The target was a HIT domain-containing protein from Deinococcus. The site lay mostly on loops, taking in the N-terminus, a short segment further along the chain, and a later stretch with a little helix.

Target sequence: MSGCIFCQIVAGDAPASMVAGNELAVAFLDIGAFTRGHTLVVPRRHAVTFTDLTPEEAAAMTALAQEVARAIQSSEVRGEGFNLWMANGAAAGQDVFHAHLHVFPRHAEDGVSVAVDALSPTRAELDEVAAGLRRALEPA

The starting design was an 87-residue minibinder: GEKVRIEMRFRGETLELFATFLELLAIYREAIEEVAREFGVEDSPLAAKYRRIARNLKSEFEEGFMDDEEAAREADAIYNRFVREVR

Folding the sequences together gives this model.
């Protein structure tokens, strides 16, 4: 897709700091890095979100993200931990509509935070939601 | 832009919907500009970011990677994120 910056990077038509790749995914550094070493793992095909991926693409992206995380933790950008993060849809923070899995190291005072007003559901409320999800997972 | 009814019989409903939906996307882009003017952030990196996100969404719809319902939900979400971040 010519209007997609990640498609251009995958095709070699836009500059990027490439890290690694496999048959179905590539990894390159994020220019808007949360922390030093922040890497994006993206499918080679233009798929918008995680649920648009084939199972093979999801597996390839996950495997590549694992390799990247291990490389980060063996390098000078090693954190005390690391995050995997994926925003699917604008409501979740997706800014580029080509699926991308963030892999970035974390440090105690790195300035990265998440603000959440956690719910306190009852067991019955949880069981009802779970039943609904099991129904949605049934074949049509 | 100017409202134009476009009708092509081969894929007439698709083309007609596309023109109608591009109009909705334009309304959301103008809503972003209105909020940016209201809060005095027209020339900020934040406004520039949301203009880019809105352009990205338009491209996804034009290339057929989102249907009209998906694109409408995404447009509304982009707008609401911008409003939240300028406050």
């Amino acid at each position: 897709m010519s209007g997609c910056i990640f498609c251009q990077i995958v095709a070699g038509d836009a500059p990027a700091s490439m890290v690694a790749g496999n048959e179905l995914a590539v990894a390159f550094l994020d220019i808007g890095a949360f922390t030093r070493g922040h890497t994006l793992v993206v499918p080679r095909r233009h798929a918008v979100t995680f649920t648009d991926l084939t199972p093979e693409e999801a597996a390839a992206m996950t495997a590549l993200a694992q390799e990247v995380a291990r490389a980060i933790q063996s390098s000078e950008v090693r954190g005390e931990g690391f995050n995997l993060w994926m925003a699917n849809g604008a409501a979740a923070g997706q800014d580029v509509f080509h699926a991308h899995l963030h892999v970035f190291p974390r440090h105690a005072e790195d300035g990265v935070s998440v603000a959440v007003d956690a719910l306190s559901p009852t067991r019955a409320e949880l069981d009802e939601v779970a039943a609904g999800l099991r129904r949605a997972l049934e074949p049509a | 832009g100017e409202k134009v009814r476009i009708e092509m019989r081969f894929r007439g409903e698709t083309l007609e919907l596309f023109a109608t939906f591009l109009e909705l996307l334009a309304i959301y882009r103008e809503a972003i500009e209105e909020v940016a003017r209201e809060f005095g952030v027209e020339d900020s990196p934040l406004a520039a970011k949301y203009r880019r996100i809105a352009r990205n969404l338009k491209s996804e719809f034009e290339e057929g990677f989102m249907d009209d319902e998906e694109a409408a939900r995404e447009a509304d979400a982009i707008y609401n994120r911008f409003v939240r971040e300028v406050r």

All structures and binding effects here came from computation, not from experiment.

In the starting model, the binder's second helix placed Ile53, Asn56 and Glu60 against target Phe97, with further contacts to target Asp95 and His46. In the following binder loop, Phe65 lay against target Met1 and His46, and Met66 against Phe97. From the third helix, binder Glu74, Ala77 and Arg81 faced the target stretch from Ala90 to Asp95. Each mutant was made from the running best and compared with it, beginning with this design.

Arg81→Ala was predicted to be harmless. The arginine had reached from the third helix to hydrogen-bond with the backbone of target Ala90 and Gln94, rest against Gly93 and form a salt bridge with Asp95. Alanine kept no lasting contact. Exposed polar interactions may barely repay the cost of shedding water and immobilizing a long side chain, which could explain the tie. The starting design remained the running best.

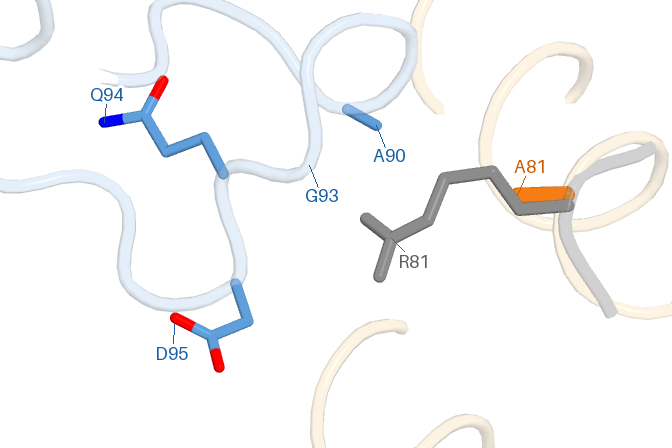
Binder Arg81→Ala, with the old side chain in gray, the new one in orange, and target Ala90, Gly93, Gln94 and Asp95 in blue. Only one of the repeated predictions is pictured each time, with dashes for its possible hydrogen bonds; only those that persist from model to model count as bonds in the text.

Glu60→Leu brought a large predicted loss. On the second helix, glutamate had hydrogen-bonded to target His46 and leaned on Phe97, whereas the mutant could not be placed reliably on the target. Leucine cannot make that bond, and its bulky, forked end may also have fitted poorly between the two rings.

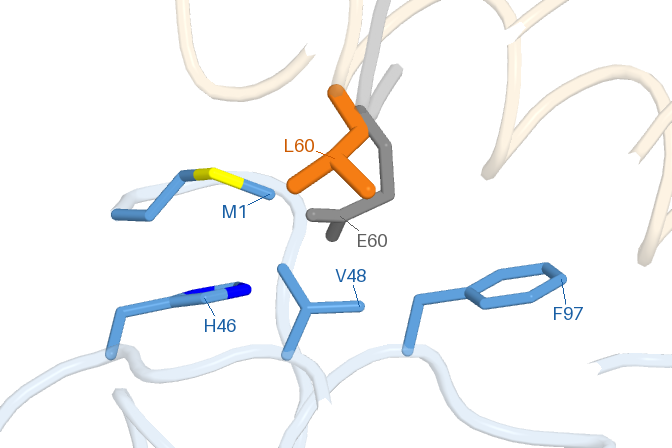
Binder Glu60→Leu beside target Met1, His46, Val48 and Phe97.

Glu60→Lys/Met66→Leu/Arg81→Thr was predicted to be very harmful. It reversed the charge next to target His46, reshaped a loop contact with Phe97 and shortened the side chain that had reached Asp95. No dependable model of the complex emerged, and the blame could not be assigned to any one mutation.

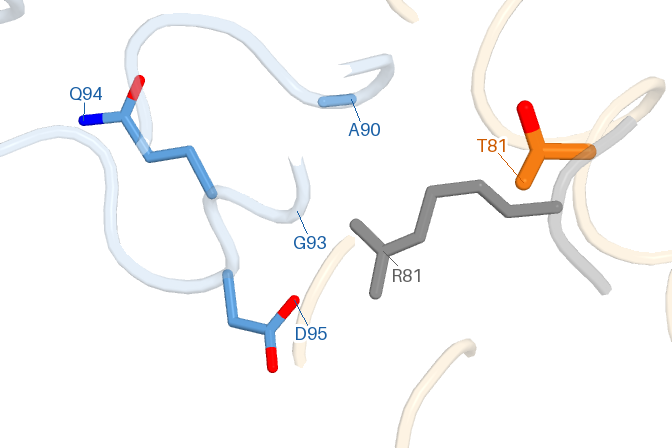
Binder Arg81→Thr, with the mutant laid onto the earlier design's pose, near target Ala90, Gly93, Gln94 and Asp95.

With Glu63→Tyr, the predicted loss was large. This second-helix glutamate had only grazed target Met1, so its contacts did not explain why the mutant lacked a convincing bound arrangement. Perhaps a large aromatic ring was hard to accommodate beside the target's N-terminus.

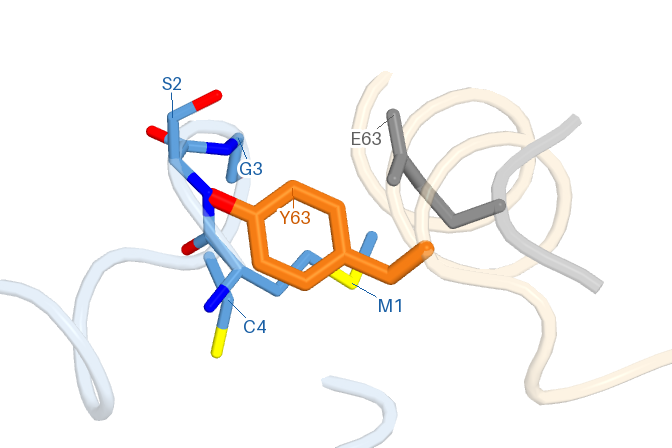
Binder Glu63→Tyr, superimposed on the earlier design's pose, with target Met1, Ser2, Gly3 and Cys4.

Arg81→His gave a predicted loss. Histidine touched target Ala91 and hydrogen-bonded to its backbone, replacing arginine's contacts with Ala90, Gly93, Gln94 and Asp95. Since alanine had given up those same contacts harmlessly, the ring probably carried a cost of its own, such as an awkward fit against the target backbone.

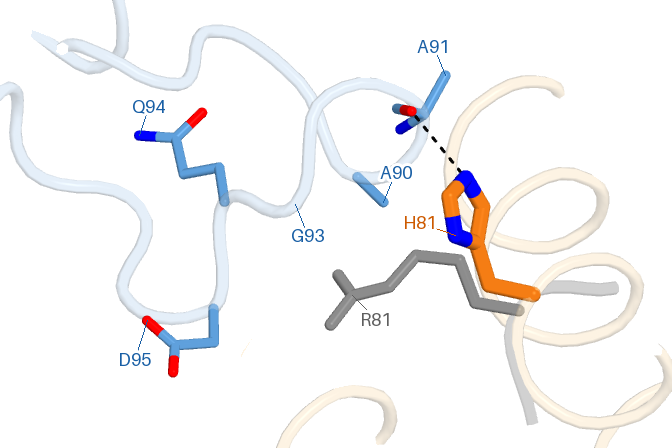
Binder Arg81→His among target Ala90, Ala91, Gly93, Gln94 and Asp95.

Ala54→Leu/Glu74→Gln/Ile78→Val was predicted to be helpful and became the running best. Binder position 54, on the second helix, had no lasting target contact before or after. On the third helix, Gln74 kept glutamate's hydrogen bond to the backbone of target Ala90, while Val78 brushed Ala90 where isoleucine had brushed both Ala90 and Phe97. A neutral amide may be cheaper to bury than a carboxylate, and leucine may have improved the binder's own packing, but none of the mutations was tested alone. All three were carried forward.

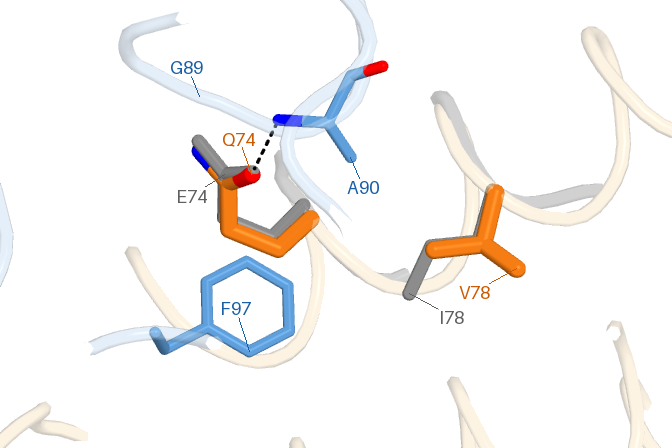
Binder Glu74→Gln and Ile78→Val with target Gly89, Ala90 and Phe97.

Leu57→Gln/Met66→Leu/Arg81→Lys produced a large predicted loss. Binder Leu57, on the second helix, and Met66, in the loop, had both rested on target Phe97, and the mutant had no trustworthy placement. A polar amide beside that ring could have been costly, although the new shape at position 66 or lysine's more limited hydrogen bonding at 81 could also have contributed.

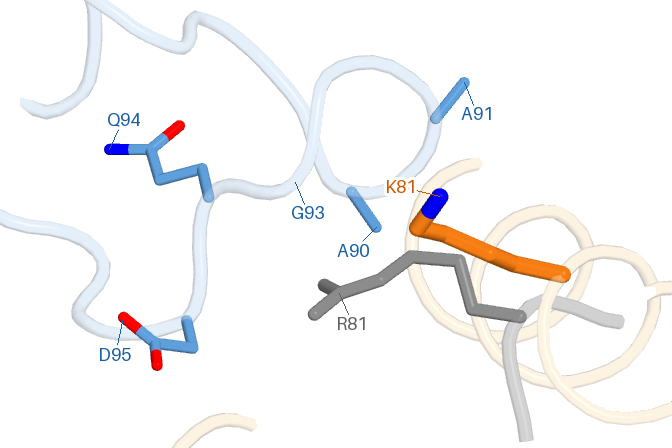
Binder Arg81→Lys facing target Ala90, Ala91, Gly93, Gln94 and Asp95.

Leu46→Phe/Tyr50→Phe/Ile53→Ala was predicted to do severe harm. All three lay on the second helix, but positions 46 and 50 held no steady target contact in either form. Ile53 had packed against target Asp95 and Phe97, and alanine reached only Asp95. The salt bridges from binder Lys49 and Arg81 to Asp95 also disappeared. Reduced cover over Phe97 was a plausible cause, though the new phenylalanines might have shifted the helix too.

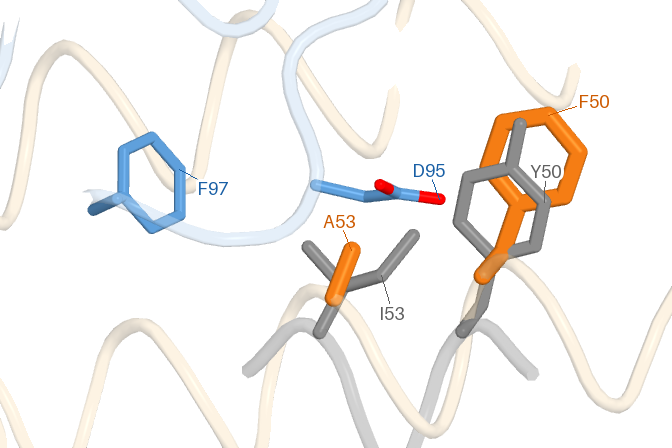
Binder Ile53→Ala and Tyr50→Phe with target Asp95 and Phe97.

Ile53→Trp came out as a predicted loss. Tryptophan kept the contacts with target Asp95 and Phe97, spread onto Ala90, Gly93 and Gln94, and hydrogen-bonded to the Gln94 backbone. Elsewhere, binder Lys49 lost its salt bridge to target Asp95, binder Glu63 lost its bond to the backbone of target Gly3, and binder Arg81 traded its bond to target Ala90 for one to Ala91. The big ring seemed to win its extra contacts by unsettling the rest of the interface.

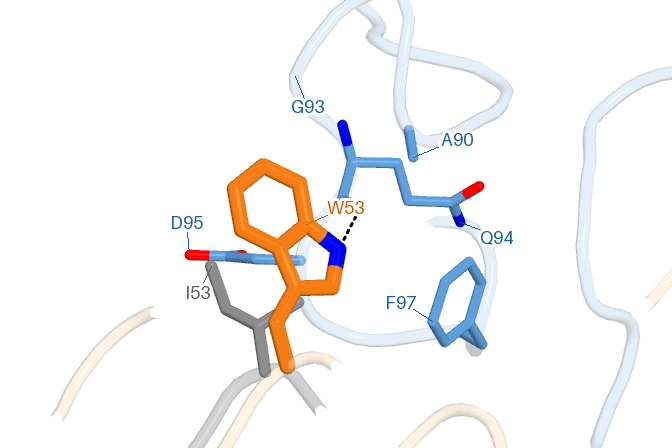
Binder Ile53→Trp with target Ala90, Gly93, Gln94, Asp95 and Phe97.

Ile6→Gln left predicted binding essentially unchanged. This position on the binder's first strand did not engage the target with either side chain, which fitted the neutral result. The mutation was not kept.

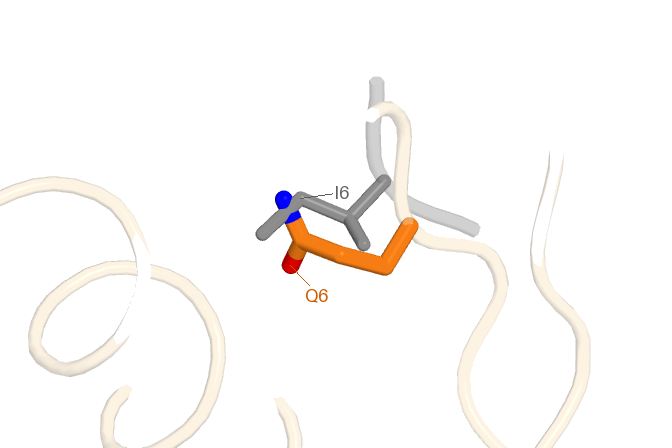
Binder Ile6→Gln, with no target residue near enough to be drawn.

Phe65→His was predicted to be harmful. Both rings lay against target His46 from the binder's loop, so the contacts alone did not account for the difference. The larger, less polar phenyl ring may simply have been a better packing partner for the target's histidine.

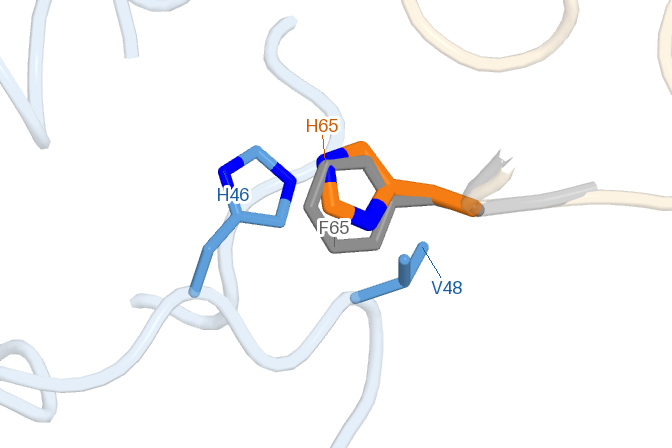
Binder Phe65→His next to target His46 and Val48.

For Arg81→Asn, the result was a predicted loss. Asparagine kept a hydrogen bond to the backbone of target Ala90 but no longer reached Gly93, Gln94 or Asp95, and binder Lys49 lost its salt bridge to Asp95 as well. As with histidine, a shorter polar group may have paid for leaving water without earning enough back, a cost that alanine would have avoided.

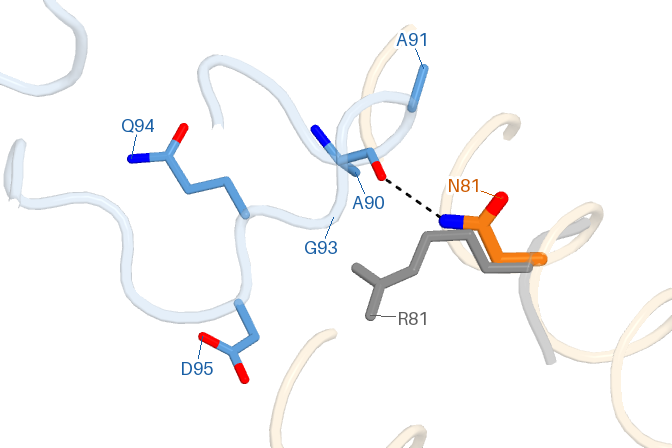
Binder Arg81→Asn near target Ala90, Ala91, Gly93, Gln94 and Asp95.

Ile53→His led to a large predicted loss. Where isoleucine had sat against target Asp95 and Phe97, histidine left the binder's position on the target uncertain. Together with the tryptophan mutant and the one containing Ala53, this suggested a preference for a medium-sized, nonpolar side chain.

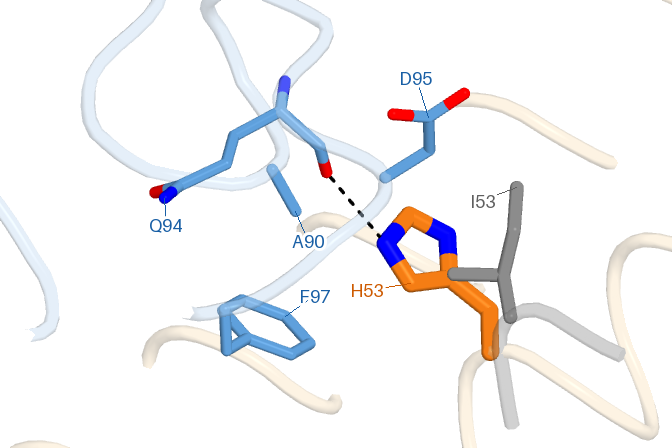
Binder Ile53→His with target Ala90, Gln94, Asp95 and Phe97.

Asn56→Tyr was neutral for predicted binding. On the second helix, tyrosine gave up asparagine's hydrogen bond to the backbone of target Asp95, stayed against Phe97 and added packing with Val96. Binder Glu60, Glu63 and Phe65 picked up contacts with target Met1, while Glu63 lost its bond to target Gly3. These exchanges apparently balanced out, and the running best kept Asn56.

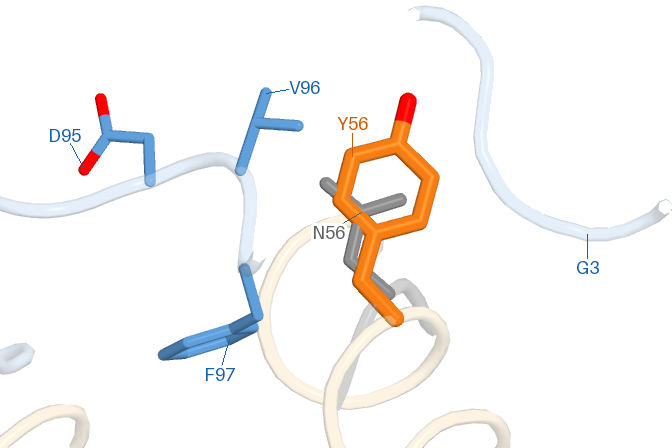
Binder Asn56→Tyr alongside target Gly3, Asp95, Val96 and Phe97.

Ala19→Gly yielded a predicted gain and joined the running best. Neither residue at this second-strand position made steady contact with the target. Binder Glu60, Glu63 and Phe65 came to rest on target Met1, and Glu63 let go of the target Gly3 backbone, but the same shifts had accompanied Asn56→Tyr without benefit. The contacts therefore left the gain unexplained, with a subtle adjustment of the binder's fold as one possibility.

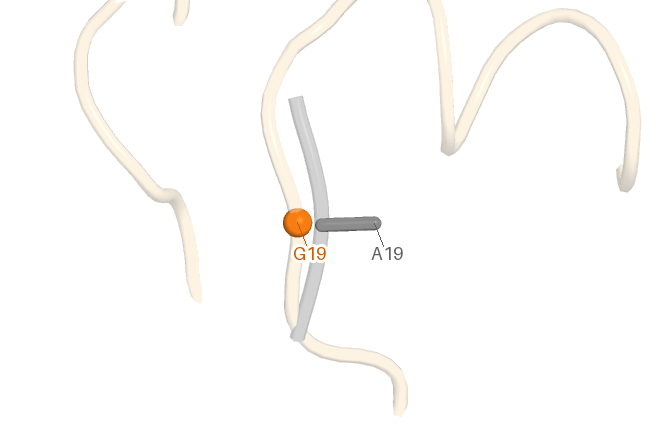
Binder Ala19→Gly, with no target residue close enough to appear.

Glu63→Tyr, now made in the updated running best, was predicted to be very harmful. Glutamate had been packed against target Met1 in this background, and tyrosine again left no credible complex. The same result in two backgrounds strengthened the inference that the ring did not suit the target's N-terminal segment.

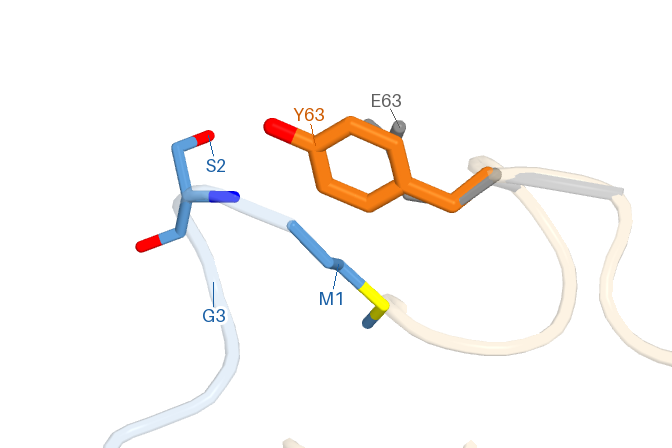
Binder Glu63→Tyr, overlaid on the earlier design's pose, with target Met1, Ser2 and Gly3.

Glu60→Thr was predicted to be helpful and was carried forward. Threonine stayed against target Phe97 but gave up the hydrogen bond to His46 and the contact with Met1. Binder Ser59 now met target Gly3, and binder Glu63 moved from target Met1 to Ser2, both packing and hydrogen-bonding there. Binder Phe65 lost touch with Met1, as did binder Asn56 with Phe97. The shorter side chain may have let the helix settle better against the target's N-terminal loop. The His46 bond was evidently dispensable here, so leucine's earlier loss more likely reflected bulk or shape, although its background had differed.

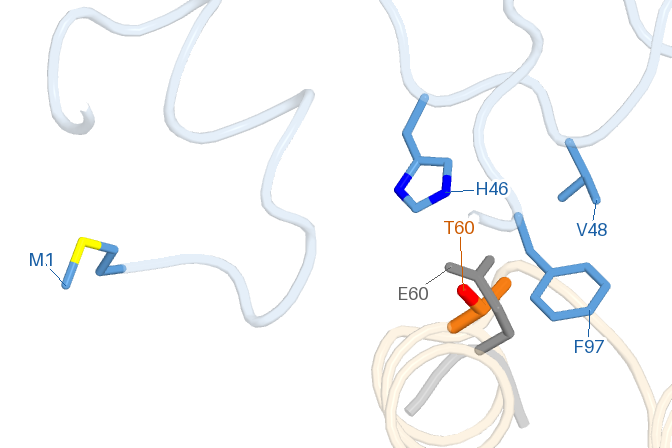
Binder Glu60→Thr beside target Met1, His46, Val48 and Phe97.

Ile53→Arg/Leu57→Glu/Glu63→His caused a large predicted loss. Two hydrophobic second-helix residues that had covered target Phe97 became charged, and the glutamate that had hydrogen-bonded to target Ser2 and the Gly3 backbone was replaced. The mutant could not be positioned with confidence. Charges crowding an aromatic ring or the loss of those bonds could each have been responsible, and their effects were not separable.

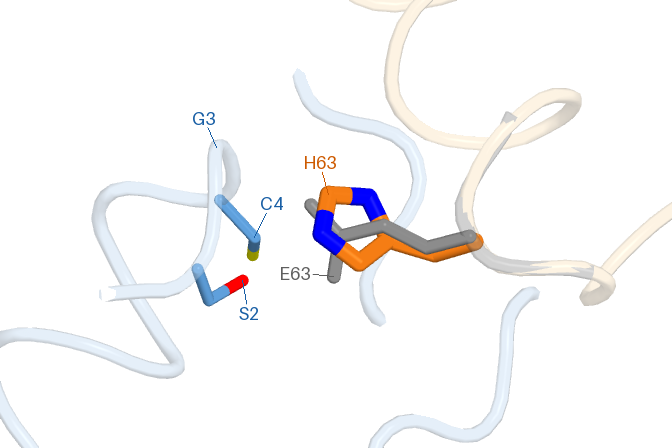
Binder Glu63→His, with the mutant laid onto the earlier design's pose, near target Ser2, Gly3 and Cys4.

The overall best design carried Ala19→Gly/Ala54→Leu/Glu60→Thr/Glu74→Gln/Ile78→Val. It showed a large predicted gain over the start, with a confidently modelled interface.

Final sequence: GEKVRIEMRFRGETLELFGTFLELLAIYREAIEEVAREFGVEDSPLAAKYRRILRNLKSTFEEGFMDDEEAARQADAVYNRFVREVR

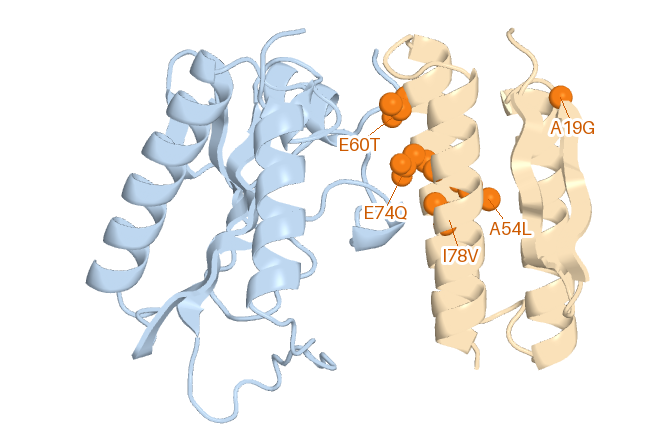
The whole final complex, with the target in pale blue, the binder in pale orange and the side chains that differ from the start as orange spheres.

The predictions favored a binder that surrounded target Phe97 with moderately sized, uncharged side chains: Ile53, Leu57, Thr60, Met66 and Gln74. Isoleucine did better than tryptophan or histidine at 53, and compact threonine did best at 60. The evidence for Leu57, Met66 and Gln74 was weaker, since they changed only in combination with other positions. Away from the interface, Gly19 was favored for reasons that remained unclear.

Around that center, the favored binder set phenylalanine at 65 against target His46 and offered hydrogen-bonding groups to the exposed target backbone: Glu63 to target Gly3 and the neighboring Ser2, Gln74 to target Ala90, and Asn56 to target Asp95, though tyrosine served about as well at 56. Small binder Ala77 lay against target Ala90 and Ala91. Binder position 81 accepted either an arginine long enough to reach Asp95 or, in the starting design, an alanine that stayed clear. The predictions argued against histidine or asparagine at 81, tyrosine at 63, leucine at 60 and histidine at 65, and more tentatively against shrinking Ile53 or putting charged or polar groups in place of the hydrophobic residues over Phe97.